Side-chain replacements in an antibody Fv against acyl carrier protein AcpXL

Target, AcpXL from Rhodobacterales: MSDSVKDSIEDRVVAILAEQALLDPSEIRRDASPADLGVDSLGLVEVVFALEEAFDIQIPFNANDPAQKDAARPDFDISTVDSLVQAVKALVAAREQL

Starting Fv: VH: EVQLVESGGGLVKPGGSLKLSCTASGFTFSEYFMSWVRQTPEKRLEWVAFIDPDNRIKYYPDTVKGRFTISRDNAENTLYLQMSSLKSEDTAIYYCARLPRPGLDYWGLGTTLTVSS VL: DIQMTQSPSSLSASLGGRVTITCKASQDIKNFLAWYQHKPGKGPRLLIHYASTLQPGIPSRFSGSGSGRDYSFSISNLEPEDVATYYCLQNLQLLSFGAGTKLELK

This is the structural model for those sequences.
Amino acid sequence: MSDSVKDSIEDRVVAILAEQALLDPSEIRRDASPADLGVDSLGLVEVVFALEEAFDIQIPFNANDPAQKDAARPDFDISTVDSLVQAVKALVAAREQL
Amino acid sequence: EVQLVESGGGLVKPGGSLKLSCTASGFTFSEYFMSWVRQTPEKRLEWVAFIDPDNRIKYYPDTVKGRFTISRDNAENTLYLQMSSLKSEDTAIYYCARLPRPGLDYWGLGTTLTVSS
Amino acid sequence: DIQMTQSPSSLSASLGGRVTITCKASQDIKNFLAWYQHKPGKGPRLLIHYASTLQPGIPSRFSGSGSGRDYSFSISNLEPEDVATYYCLQNLQLLSFGAGTKLELK
Repeated sequence: MSDSVKDSIEDRVVAILAEQALLDPSEIRRDASPADLGVDSLGLVEVVFALEEAFDIQIPFNANDPAQKDAARPDFDISTVDSLVQAVKALVAAREQL
Repeated sequence: EVQLVESGGGLVKPGGSLKLSCTASGFTFSEYFMSWVRQTPEKRLEWVAFIDPDNRIKYYPDTVKGRFTISRDNAENTLYLQMSSLKSEDTAIYYCARLPRPGLDYWGLGTTLTVSS
Repeated sequence: DIQMTQSPSSLSASLGGRVTITCKASQDIKNFLAWYQHKPGKGPRLLIHYASTLQPGIPSRFSGSGSGRDYSFSISNLEPEDVATYYCLQNLQLLSFGAGTKLELK
């Protein structure tokens, strides 16, 4: 499996999360939620903005509702690190196709 | 060191308006979420508003949404709270606070708003 | 909205004694719980974050514990400077404060 580009996206997402969580990137478990890493709702907003800037994408995250009570976007799942990585990969792929 | 100094409080009649200011020093103001929190006469603490570092996102509880506007001027290291349609229940000491994790780590000394007939 | 129920509303204790204050959240807040000390004429002071982690410079006689919805804050070896109002705060979803506990010395 040739995946050095895919690893690059994951590495960048993990680095952004680690910075917000005040953790080393090696401490970021793929199955952890942002809350498990110590990232509160405002920290998650900062992560989302950092990801949008880093990858030049628009994440369907309702920043006006940081609790995401009305989020009904089944194609955007941030329940774990892994699901966030996959969502970013999907958005990057979609942007590259215009 | 880190200092937050609120100003602009006073006595206002119901329905009136007032703008609070908070001057920050001792840290890079433009890097932080900032907040207004108030203490009521009953000594309860209530979150009033948040603003992101780049003045893009503003958060309010329903009790003040539509009446209060938080803003910032990063060039002047100043946080603002524009309040309108003031009610007696808005009477409080208003604090400016810095919002890194783990929560609100530095607060000002507060400025008092009294809304009374 | 996450509601915080703090008790007791006030308490009185002797110098050198121990007090415990509790906060209960309306839902699991995953240890996103802070404790503040507030004295008149000053801004609140952050003592403990993430349920049990002391802020730098805070004496170890302050402690916090709990998980899920149920959290406790204790002060041992009470000193005169501990006379204050204490608040819990959940910071998982925005902010919600407990109603406060006024601590007085006998």

The site centered on a helical stretch of the target, where hydrophobic Leu42, Val45 and Phe49 lay among Asp40, Ser41, Glu46 and Glu52. Antibody residues are marked HC (heavy chain) or LC (light chain) and numbered sequentially along each chain; unmarked residues belong to the target. All structures were computed, so read every effect on binding as a prediction, not a measurement. Each step began from the parent sequence, the best design up to that point.

1. HC Ile57Trp + HC Arg101Ser + LC Gln93Phe was predicted to be harmful. In the parent sequence, HC Ile57 lay against Phe49 and Ala63, and LC Gln93 against Ala67. HC Arg101 touched Asp40, formed a salt bridge with Glu46 and hydrogen-bonded to the Gln20 backbone. The variant could not be placed reliably, and either lost charge pairing or added bulk might have been responsible.

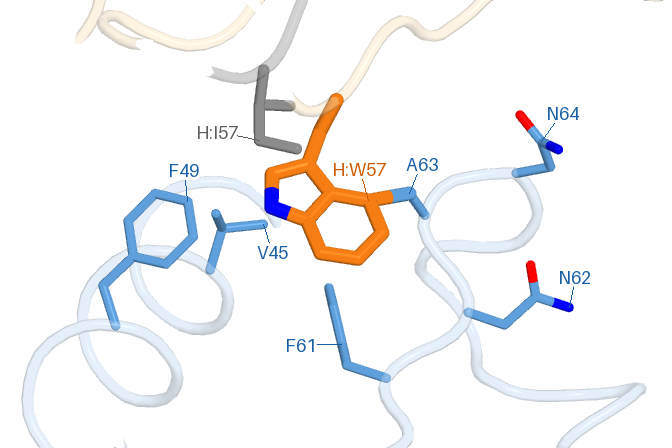
HC Ile57Trp near Phe49 and Ala63, with the old side chain in gray, the new one in orange and target residues in blue. Only one of the repeated predictions is pictured each time, with dashes for its possible hydrogen bonds; the text goes by what most predictions agree on, which may be fewer bonds.

2. HC Arg101Trp, in CDR-H3, was expected to reduce affinity sharply. No dependable binding geometry emerged. Tryptophan cannot replace the salt bridge to Glu46, and its large ring probably suited this acidic patch poorly.

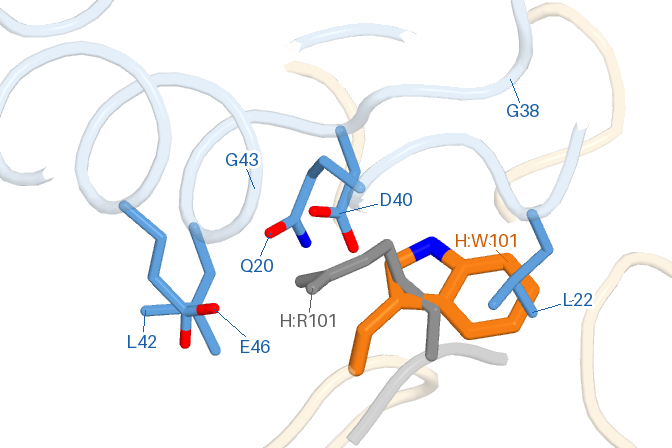
HC Arg101Trp beside Gln20, Asp40, Leu42 and Glu46.

3. HC Phe50Pro + LC Leu92Ala + LC Leu94Pro was predicted to reduce affinity and left the binding mode uncertain. HC Phe50 had covered Leu42, while both CDR-L3 leucines had hydrogen-bonded to Ser41 through their backbones. Proline restricts backbone shape and lacks an amide hydrogen, so it may have disturbed these contacts, although no replacement was tested alone.

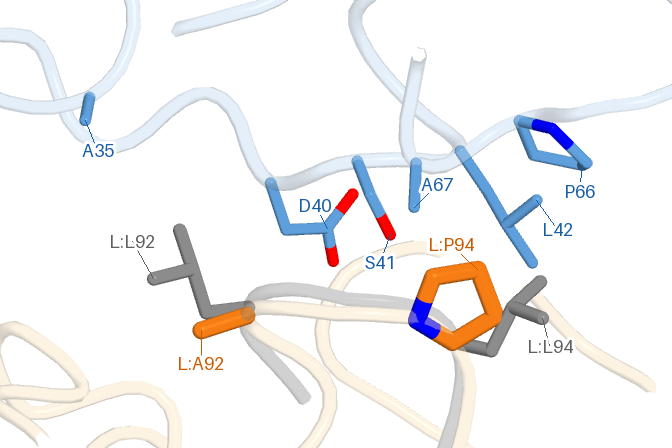
LC Leu92Ala and LC Leu94Pro around Asp40, Ser41 and Pro66.

4. HC Asp54Lys + HC Arg101His + LC Gln93Asp was expected to enhance affinity, and all three were carried forward. HC Lys54 reached Phe49, whereas the aspartate had made no stable contact. HC His101 rested on Leu42 in place of arginine's polar interactions, and LC Asp93 left Ala67 to graze Ala35 and Ser41. The Fv also shifted: HC Phe33 traded Glu46 for Val45, HC Ile57 traded Ala63 for Val45 and Phe61, and HC Tyr59 left Leu42. Better hydrophobic matching may explain the gain, which belonged to the set as a whole.

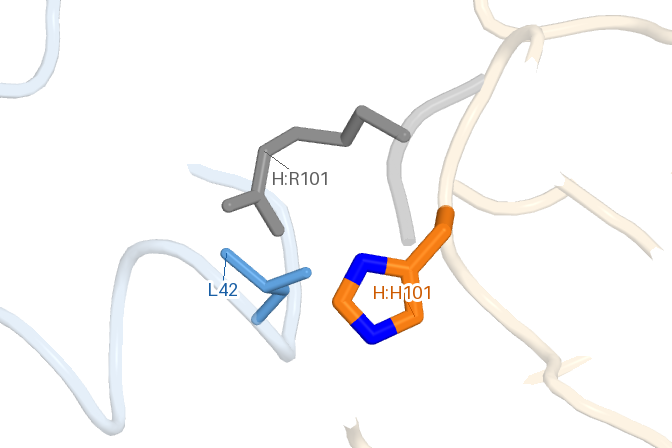
HC Arg101His next to Leu42, with the old binder superimposed on the new pose.

5. HC Lys54Ser was predicted to be very harmful. The short serine lost this CDR-H2 position's contact with Phe49. As the Fv moved, LC Leu92 gained a backbone hydrogen bond to Ser41, but HC Lys58 lost its bond to Asn62, HC Tyr60 left Pro66 and LC Lys30 left Asp36. Lysine's reach may have helped hold the overall orientation.

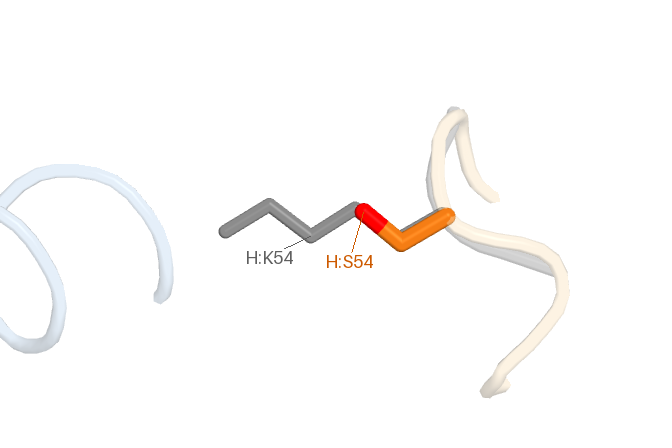
HC Lys54Ser, with the old binder superimposed on the new pose and no target residue near enough to draw.

6. For HC Tyr59Ile, also in CDR-H2, a large loss of affinity was expected. Tyrosine had lain against Phe61, whereas isoleucine met Ala63 in a shifted complex. HC Ile57 lost Phe61 too, and HC Lys54 lost Phe49. New contacts from HC Phe33 and LC Phe32 apparently could not make up for the lost packing on these aromatic rings.

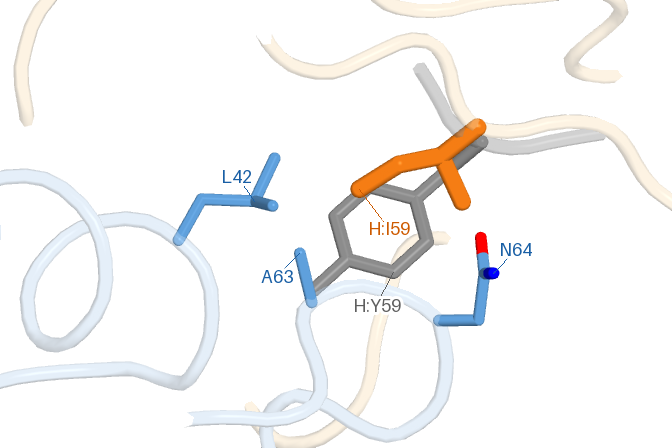
HC Tyr59Ile near Leu42, Ala63 and Asn64, with the old binder superimposed on the new pose.

7. HC Pro100Gly was predicted to be harmful. Proline had only brushed Leu42, and glycine made no lasting contact. The Fv moved, HC Lys54 exchanged Phe49 for a salt bridge with Glu53, and HC Ile57 lost Val45 and Phe61. Proline plausibly mattered by stiffening CDR-H3.

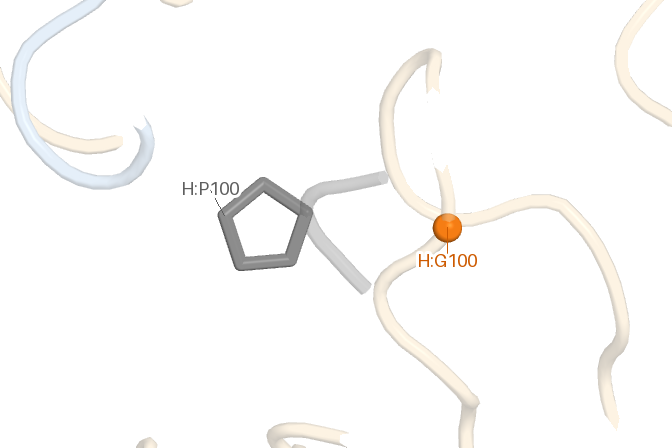
HC Pro100Gly, with the old binder superimposed on the new pose and no target residue near enough to draw.

8. HC Phe50Lys was expected to reduce affinity greatly, and it yielded no trustworthy complex. The CDR-H2 ring had sat against Ser41. A flexible, charged lysine probably filled that space poorly and would have been costly to bury.

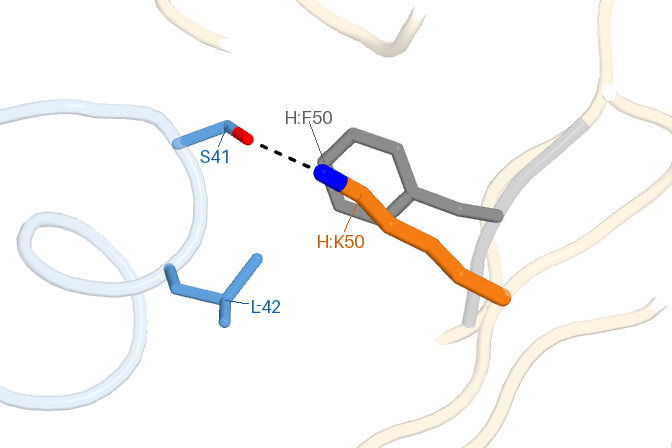
HC Phe50Lys beside Ser41 and Leu42.

9. HC Phe33Asp, in CDR-H1, was predicted to be severely harmful. Phenylalanine had covered Leu42 and Val45, and the variant found no convincing orientation. Aspartate likely failed because it offered a small, charged group to a nonpolar surface on an already acidic target.

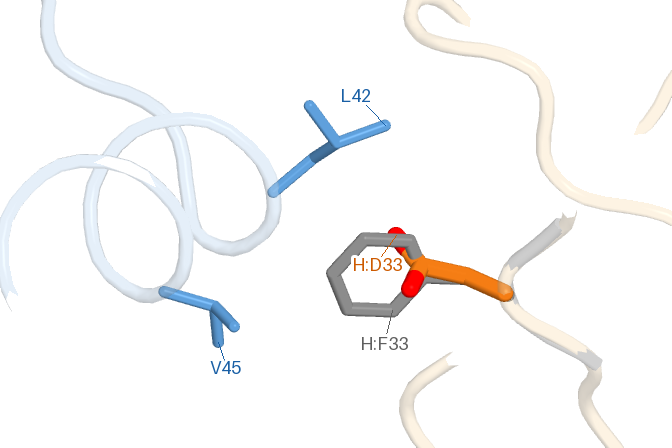
HC Phe33Asp near Leu42 and Val45, with the variant superimposed on the earlier pose.

10. LC Phe32Tyr was predicted to be helpful and entered the parent sequence. This CDR-L1 ring kept its contact with Asp40, and now also lay against Gly38 and hydrogen-bonded to its backbone. Elsewhere, HC Lys58 gained contact with Asp65. The added hydroxyl seems to have satisfied an exposed backbone group without sacrificing aromatic packing.

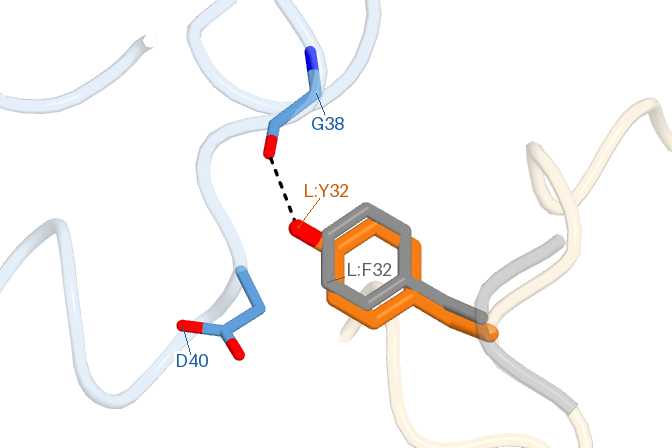
LC Phe32Tyr beside Gly38 and Asp40.

11. With HC Arg56Val, affinity was expected to fall steeply. This CDR-H2 arginine had leaned on Phe49, formed a salt bridge with Glu52 and hydrogen-bonded to the Ile59 backbone. Valine has neither the length nor the polar tip for those roles, which probably explains why no reliable complex was obtained.

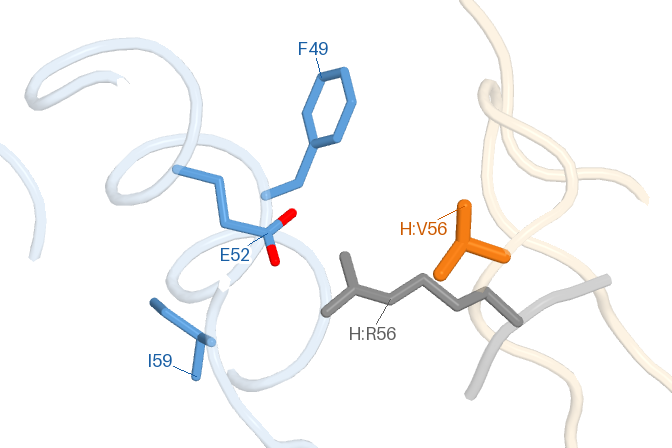
HC Arg56Val among Phe49, Glu52 and Ile59.

12. HC Lys54Ile was predicted to be highly harmful. Lysine had contacted Phe49, while the isoleucine variant could not be positioned with confidence. Together with the serine result, this suggested that length, positive charge or both mattered more here than hydrophobicity alone.

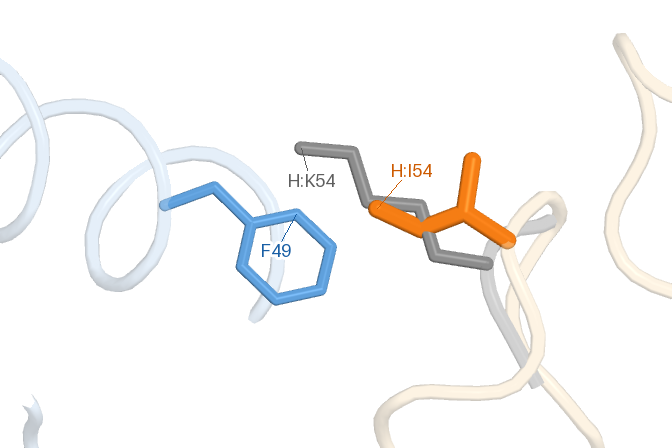
HC Lys54Ile near Phe49, with the variant superimposed on the earlier pose.

13. HC Ile57Leu + HC Tyr59Arg + LC Leu94Ile was expected to reduce affinity markedly, leaving no clear binding mode. HC Ile57 had nestled among Val45, Phe49 and Phe61, HC Tyr59 had met Phe61, and the LC Leu94 backbone had bonded to Ser41. Altered branching or a charge beside the hydrophobic cluster could have spoiled the fit, but the effects could not be separated.

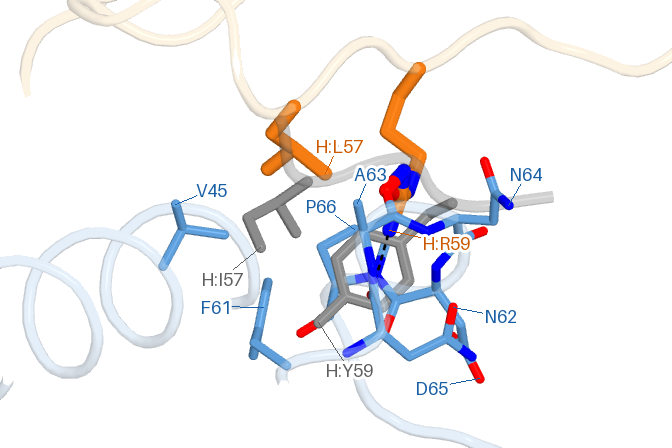
HC Ile57Leu and HC Tyr59Arg near Val45, Phe61 and Ala63.

14. HC Asp52Ile + HC Leu99Trp + LC Lys30Tyr was predicted to be very harmful. HC Asp52 had touched Phe49 and HC Leu99 had touched Leu42, while LC Lys30 had lain along Asp36 and Gly38, bonding to the Asp36 backbone. Crowding at Leu42 was one possible cause, though the combined variant gave no dependable structure to check.

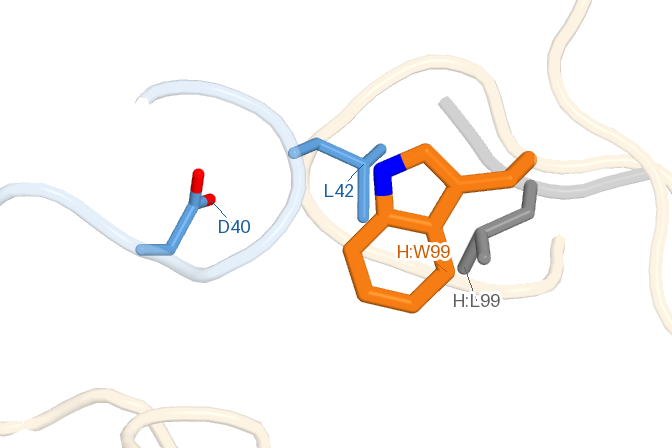
HC Leu99Trp near Asp40 and Leu42, with the variant superimposed on the earlier pose.

15. HC Pro102Glu + HC Leu104Phe + LC Leu95Phe was expected to enhance affinity and became the parent sequence. Neither CDR-H3 position held a steady target contact before or after, and LC Phe95 made only a faint new one with Leu42. However, HC Phe50 gained Ser41 and Val45, and HC Ile57 gained Val48, while HC Lys58 left Asp65. Direct contacts did not explain the benefit; the set may have repositioned neighboring loops.

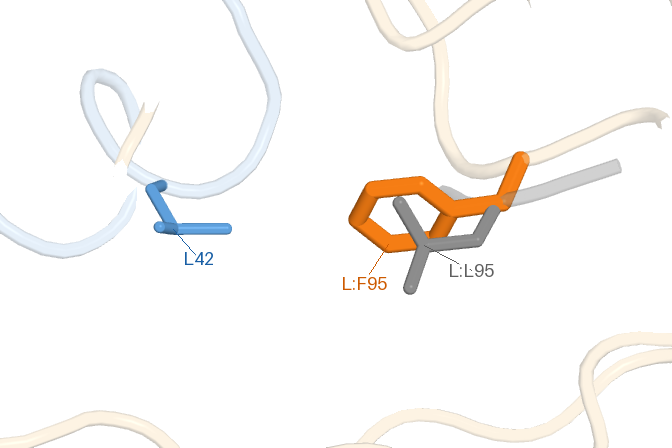
LC Leu95Phe near Leu42.

16. HC Lys54Arg + HC His101Tyr + LC Leu94Pro was predicted to reduce affinity strongly. HC Arg54 rested on Phe49, which lysine by then only grazed. But HC His101 had hydrogen-bonded to Asp40 and Glu46 while covering Leu42, and tyrosine merely brushed Leu42 and Glu46. LC Pro94 also lost the backbone bond to Ser41. The missing hydrogen bonds probably outweighed the added packing.

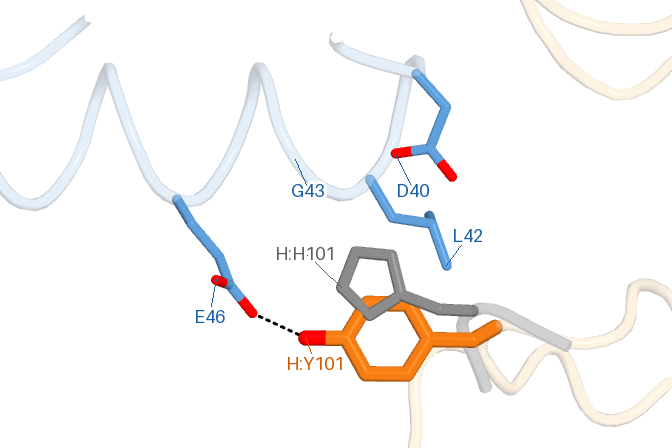
HC His101Tyr among Asp40, Leu42, Gly43 and Glu46.

17. HC Asp52Leu, in CDR-H2, was predicted to be severely harmful. Leucine kept Phe49 and added Val45, while HC Tyr59 gained Asn62 and LC Lys30 bonded to the Asp36 backbone. Yet HC Phe50 lost Ser41 and HC Ile57 lost Val48. These exchanges did not clearly account for so large a loss, although leucine may have displaced its neighbors.

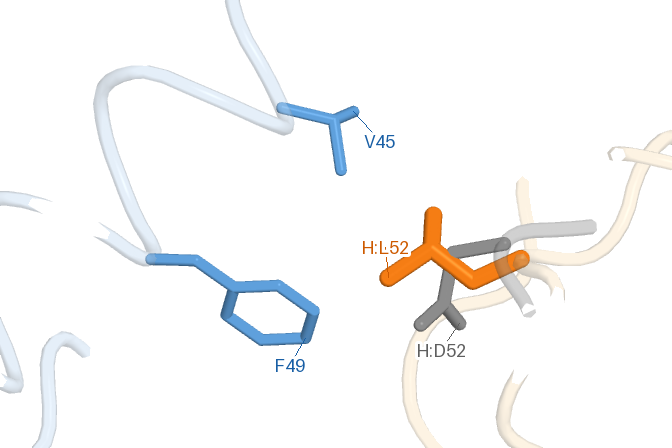
HC Asp52Leu beside Val45 and Phe49.

The best design came from step 15 and was expected to bind far better than the starting Fv. It carried HC Asp54Lys + HC Arg101His + HC Pro102Glu + HC Leu104Phe + LC Phe32Tyr + LC Gln93Asp + LC Leu95Phe, and its interface was modeled with confidence.

Final Fv: VH: EVQLVESGGGLVKPGGSLKLSCTASGFTFSEYFMSWVRQTPEKRLEWVAFIDPKNRIKYYPDTVKGRFTISRDNAENTLYLQMSSLKSEDTAIYYCARLPHEGFDYWGLGTTLTVSS VL: DIQMTQSPSSLSASLGGRVTITCKASQDIKNYLAWYQHKPGKGPRLLIHYASTLQPGIPSRFSGSGSGRDYSFSISNLEPEDVATYYCLQNLDLFSFGAGTKLELK

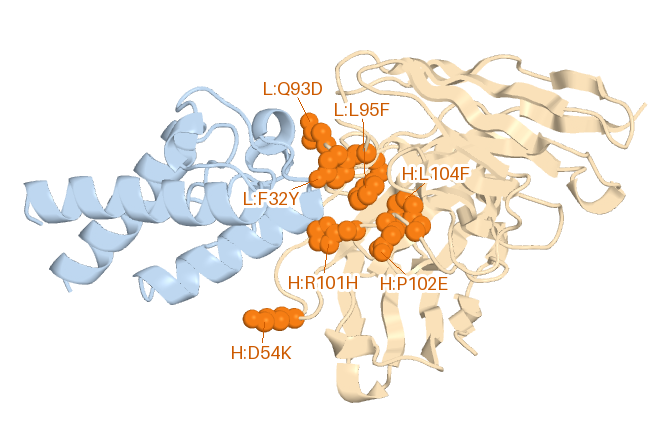
The whole final complex, with the target in pale blue, the binder in pale orange and side chains that differ from the start as orange spheres.

For this target, the predictions favored a hydrophobic center with well-placed polar groups around it. Aromatic HC Phe33 and HC Phe50 covered Leu42 and Val45, with HC Leu99 also on Leu42. Branched HC Ile57 met Val45, Val48, Phe49 and Phe61, and the HC Tyr59 ring joined it on Phe61. At the rim, the models preferred long, positive side chains at HC Lys54 and HC Arg56, the latter paired with Glu52, and a small polar one at HC Asp52. They also favored compact HC His101 bonding to Asp40 and Glu46, LC Tyr32 bonding to Gly38, and LC Leu92 and LC Leu94 backbones free to engage Ser41.

The predictions argued against charges at HC 33 or HC 50, losing the ring at HC 59, shorter side chains at HC 54 or HC 56, leucine at HC 52, glycine at HC 100 and tryptophan at HC 101. Tyrosine at HC 101 and proline at LC 94 were also suspect, though tested only in combinations.